User: Which surface does this nanobody cover on its target, a DUF2442 domain-containing protein from Pseudomonadota?

Target: MNHTITECRAEGNYTLWLRFDDGLEGRVYLGDLVSTMSYSAISDEATFSRVAIDPVSNAVTWGGGINLDPELLYRDLATKSQAALH

Starting nanobody: QWQLVESGGGLVQAGGSLRLSCTASGFTFSLYSMGWYRQTAGNEREWVAFITRGGNINYADSVKGRFTISRDNAKNTVYLQMNSLKPEDTAVYYCAAGRSLIIYEGEGGYDYWGQGTPVTVSS

Folding the sequences together gives this model.
Amino acid sequence: MNHTITECRAEGNYTLWLRFDDGLEGRVYLGDLVSTMSYSAISDEATFSRVAIDPVSNAVTWGGGINLDPELLYRDLATKSQAALH
Amino acid sequence: QWQLVESGGGLVQAGGSLRLSCTASGFTFSLYSMGWYRQTAGNEREWVAFITRGGNINYADSVKGRFTISRDNAKNTVYLQMNSLKPEDTAVYYCAAGRSLIIYEGEGGYDYWGQGTPVTVSS
Repeated sequence: MNHTITECRAEGNYTLWLRFDDGLEGRVYLGDLVSTMSYSAISDEATFSRVAIDPVSNAVTWGGGINLDPELLYRDLATKSQAALH
Repeated sequence: QWQLVESGGGLVQAGGSLRLSCTASGFTFSLYSMGWYRQTAGNEREWVAFITRGGNINYADSVKGRFTISRDNAKNTVYLQMNSLKPEDTAVYYCAAGRSLIIYEGEGGYDYWGQGTPVTVSS
């Protein structure tokens, strides 16, 4: 089952707030990612702030092929405590 | 075999300070982002602070201005300096290490967790 991002906004300090269609919400910090070659085009704060949800693919996007996969974001954002793990 | 070992916990009076350390072995420490979490009985772990492999830092609102995270890659150690401690800071403190370039609210993206060091702040 795929999960759909319903809200996405930049909150400064390379942080995105996300909400999904099942009510999962939370923040992700991308400061190290934007320092990589693949994502360096959005390291400027004004550019980072123009994040959007692609209406066709549901990807988090800044255009120009700079995207994040909503299923990866959901999986890791939904991860809970593993203190008794293992 | 990897290892994360927390130390520096103990009993301290409110207003006091403690410095926690977490020493890593068995992996290339400089390639990992490090986080501190804390847990009270019956509750989920709460994020406290992170310092990324790139050196970027953030704190939970409840500790901002009182706690300072730092790392020493030469010693494979991450630190948490805890000042102006309150009874609400009483918890078991855990360090975590992960290679993800994305840091998530919650526990996602971390590969390794320490066993924890208890901190008690008396009133």

Reply: It covers a strand carrying target R27, V28 and Y29, the nearby helical residues D32 and L33, and another helix bearing L73, D76 and L77, with the loop beyond. The binder's CDR2 meets target Y29 and D32, while CDR3 pairs with the strand and reaches both helices. All structures here, and all verdicts on whether a swap strengthens, weakens or maintains binding, are computed rather than measured.

User: What does Y to L at position 104 of the binder do?

Reply: Predicted affinity falls sharply. In CDR3, Y104 rests against target V28, L73, D76 and L77 and hydrogen-bonds to D76. With leucine, no reliable binding arrangement emerges, perhaps because the shorter side chain cannot span this largely hydrophobic patch.

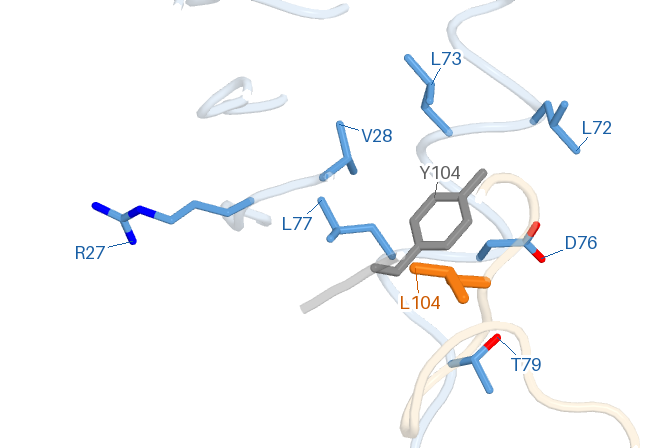
Y to L at position 104, overlaid on the earlier pose, with the old side chain gray, the new one orange, and target residues including V28, L73, D76 and L77 blue. Each close-up shows one of several predicted models, with close polar atoms joined by dashes; a bond that most other predictions lack is treated as absent in the text.

User: And F to D at position 50?

Reply: This variant comes out far behind in the prediction. F50, in CDR2, lies against target Y29, whereas the aspartate variant cannot be placed with confidence. A small, charged group is probably a poor substitute for contact between aromatic rings. The starting design remains the incumbent.

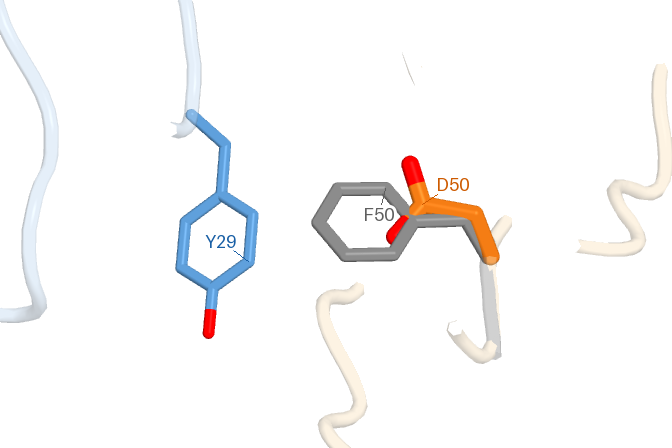
F to D at position 50, superimposed on the earlier pose beside target Y29.

User: How about I to M at position 103?

Reply: The calculation favors it, and it becomes the incumbent. Either residue at this CDR3 position touches target Y29 and shares a backbone hydrogen bond with it. The gains lie elsewhere: binder W47 and N58 now meet Y29, and binder N56 meets target G31. Flexible, unbranched methionine may let these neighbors settle closer.

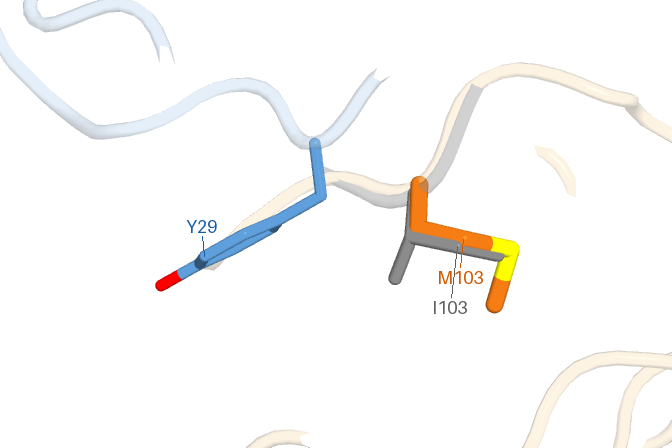
I to M at position 103, next to target Y29.

User: With M103 in place, what about Y to P at position 104?

Reply: It is predicted to destabilize the complex severely. The incumbent's tyrosine covers target V28, L73, D76 and L77, but proline yields no dependable pose. It removes the aromatic ring and constrains the backbone, and either could be responsible.

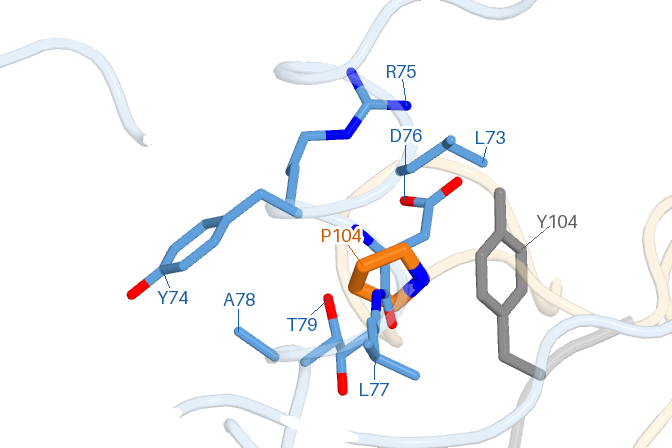
Y to P at position 104, set on the earlier pose near target L73, D76 and L77.

User: And Y to L at position 104 on this background?

Reply: Again it is strongly disfavored by the calculation, with no convincing placement. In this incumbent, Y104 covers the same patch without the hydrogen bond to target D76, so the ring's shape and area seem to matter in themselves.

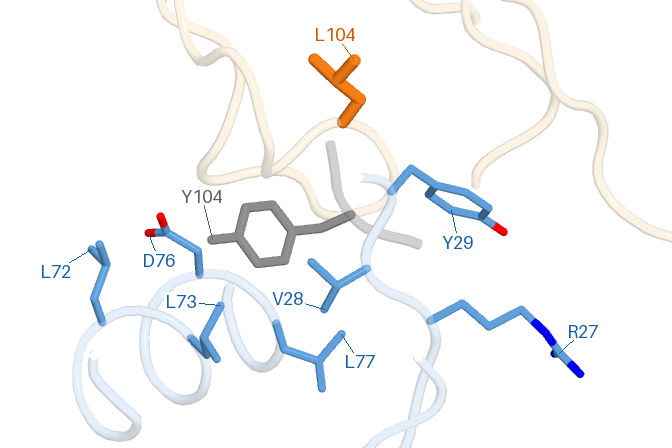
Y to L at position 104, overlaid on the earlier pose among target V28, L73, D76 and L77.

User: What happens with E to D at position 107?

Reply: Predicted affinity falls. E107, in CDR3, lies along target loop residues T79, K80 and S81. Aspartate keeps the hydrogen bonds to the backbones of T79 and S81 but no longer nestles against S81. Since the charge is unchanged, shorter reach is the likely cost.

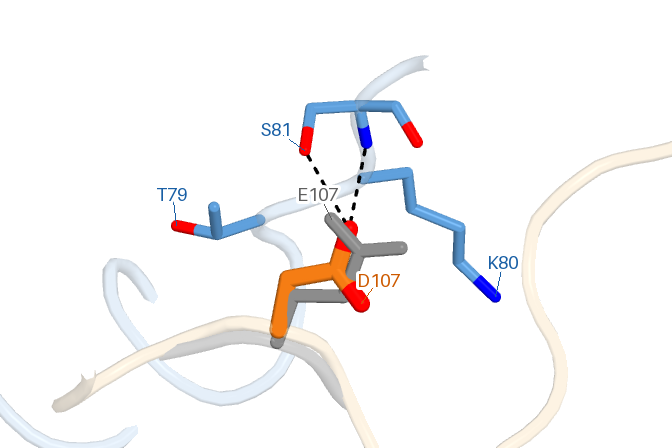
E to D at position 107, alongside target T79, K80 and S81.

User: How does R to Y at position 53 fare?

Reply: It lands far behind in the prediction. R53, in CDR2, only grazes target D32, yet the variant has no credible pose. Losing a positive charge near that aspartate might contribute, but so faint a contact does not explain the size of the drop.

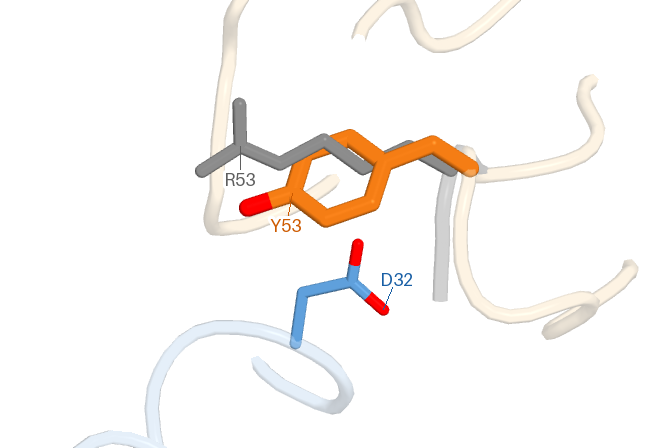
R to Y at position 53, placed on the earlier pose near target D32.

User: What about Y to F at position 104?

Reply: The calculation disfavors it, though less than leucine or proline. Phenylalanine preserves the contacts with target V28, L73, D76 and L77, so these do not explain the loss. The missing hydroxyl may be useful near D76, to which it bonds in the starting design.

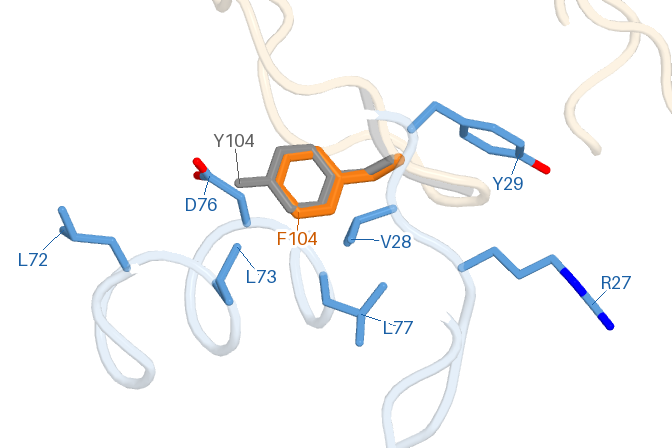
Y to F at position 104, among target V28, L73, D76 and L77.

User: And T to Y at position 52?

Reply: Predicted affinity drops steeply. T52, in CDR2, touches and hydrogen-bonds to target D32. Tyrosine meets target G31 and D32 without that bond, and the binder shifts, probably to accommodate the bulk. Binder R53 gains a salt bridge to D32, and binder N58 a hydrogen bond to target T15. However, binder N56 loses its bond to D32, while binder I102 and Y104 part from target L33 and L73, respectively.

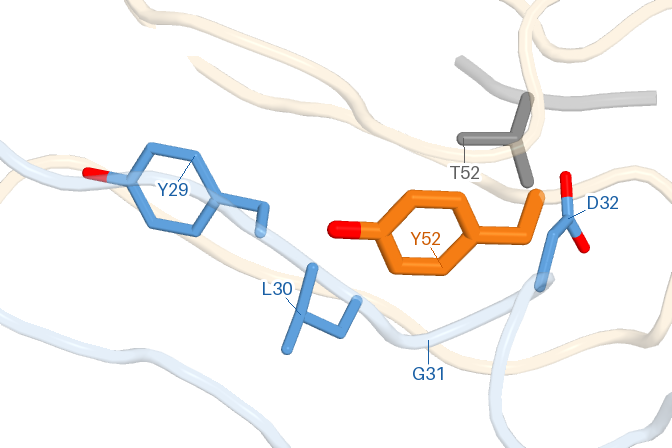
T to Y at position 52, beside target G31 and D32.

User: What does Y to W at position 104 give?

Reply: A variant heavily disfavored by the calculation. Tyrosine's fit against target V28, L73, D76 and L77 gives way to an uncertain pose. Aromatic character alone appears insufficient, and the wider double ring may not fit between strand and helix.

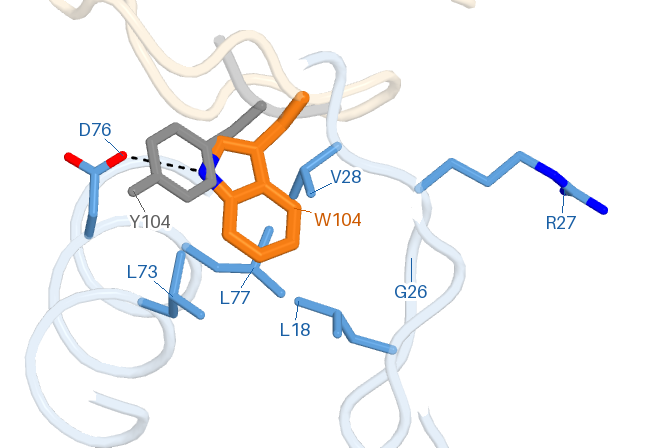
Y to W at position 104, superimposed on the earlier pose near target V28, L73, D76 and L77.

User: How about L to I at position 101?

Reply: Predicted affinity is essentially unchanged, so the incumbent stays. L101, in CDR3, leans on target L33, and isoleucine also reaches D32. Meanwhile, binder E105 loses contact with target Y29, and binder E107 loses its backbone bond with target T79. These changes may roughly cancel.

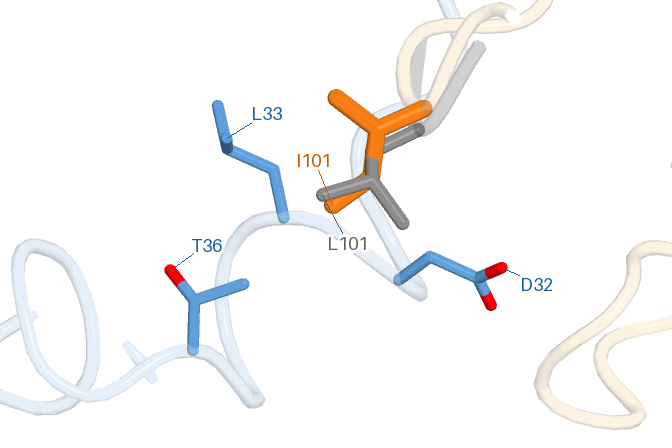
L to I at position 101, near target D32, L33 and T36.

User: And M to V at position 103?

Reply: It comes out behind in the prediction. Valine retains the backbone bond and contact with target Y29, but the contacts that binder W47, N56 and N58 gain with methionine disappear. Valine, like isoleucine, branches next to the backbone, which suggests that such branching hinders the surrounding fit.

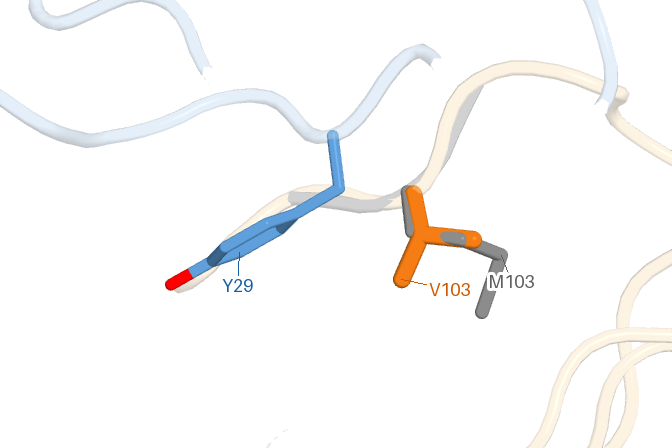
M to V at position 103, beside target Y29.

User: What follows from T to G at position 52?

Reply: The swap is predicted to destabilize the complex greatly, and no trustworthy pose remains. Glycine has no side chain to replace threonine's contact and hydrogen bond with target D32, and it may also loosen CDR2.

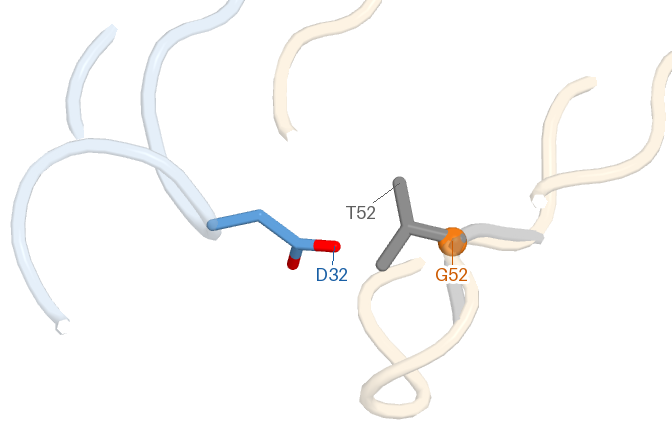
T to G at position 52, overlaid on the earlier pose by target D32.

User: And T to V at position 52?

Reply: Predicted affinity falls, though less than with glycine or tyrosine. Valine is about threonine's size and still touches target D32, but lacks the hydroxyl that bonds to it. The bonds from binder G54 and N56 to D32 also vanish, and binder M103 stops resting on target Y29. A new salt bridge from binder R53 to D32 and a bond from N56 to target N13 apparently fail to compensate.

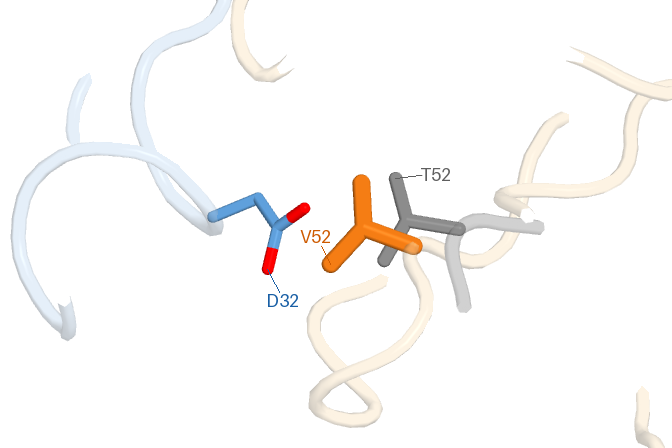
T to V at position 52, next to target D32.

User: What about L to Y at position 101?

Reply: The prediction puts it far behind the incumbent. Leucine sits against target L33, while the tyrosine variant finds no clear seat on the target. Given that isoleucine is tolerated, the larger, more polar ring may crowd this spot.

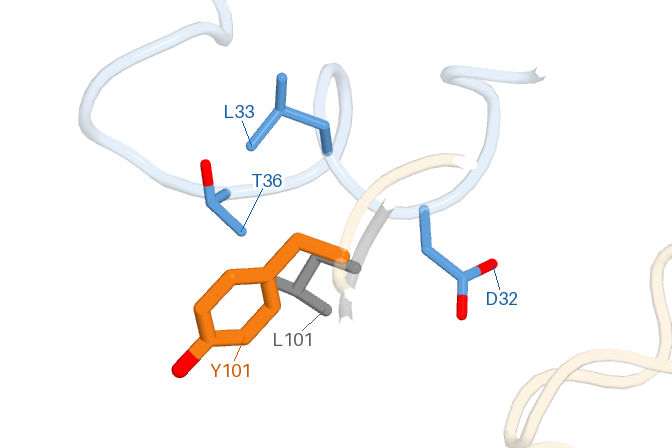
L to Y at position 101, set on the earlier pose near target D32, L33 and T36.

User: How does G to Q at position 108 fare?

Reply: Predicted affinity rises, making this variant the incumbent. G108, in CDR3, shares a backbone hydrogen bond with target D76. Glutamine also bonds to that backbone and adds contact with target T79. Elsewhere, binder I57 and E107 gain hydrogen bonds to target N13 and S81, respectively. Binder M103 no longer rests on target Y29, binder Y104 leaves target L73, and binder E105 loses its backbone pairing with target R27. A better grip beyond the helix plausibly helps outweigh these losses.

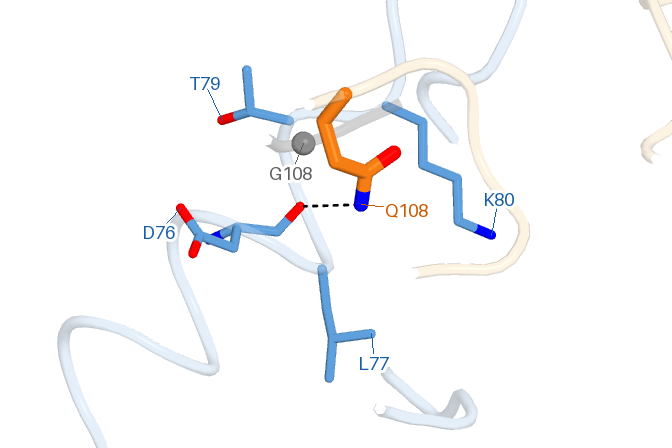
G to Q at position 108, with target D76, L77, T79 and K80.

User: Which design is best overall?

Reply: The one combining I to M at position 103 with G to Q at position 108. It comes out far ahead of the start in the prediction, with moderate confidence in its modelled interface.

Its sequence: QWQLVESGGGLVQAGGSLRLSCTASGFTFSLYSMGWYRQTAGNEREWVAFITRGGNINYADSVKGRFTISRDNAKNTVYLQMNSLKPEDTAVYYCAAGRSLIMYEGEQGYDYWGQGTPVTVSS

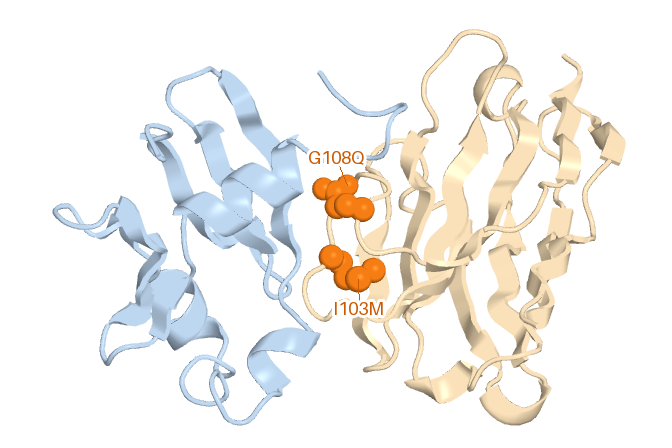
The whole final complex, with the target pale blue, the binder pale orange, and binder M103 and Q108 as orange spheres.

User: So what does this target want from a binder?

Reply: The predictions favor tyrosine at binder position 104, between the target's strand and helix, and a small hydroxyl-bearing threonine at 52, joining binder G54 and N56 in bonding to target D32. Around target Y29, they favor aromatic F50 and unbranched M103, whose backbone pairs with the strand. They also prefer a medium aliphatic side chain at binder position 101, arginine over tyrosine at 53, and longer polar side chains, glutamate at 107 and glutamine at 108, facing the target's loop.

The swaps to avoid, by these calculations, are bulky rings at 52 or 101, loss of the hydroxyl at 52, aspartate at 50 or 107, and branching close to the backbone at 103. At 104, every replacement tried lowers predicted affinity, even phenylalanine.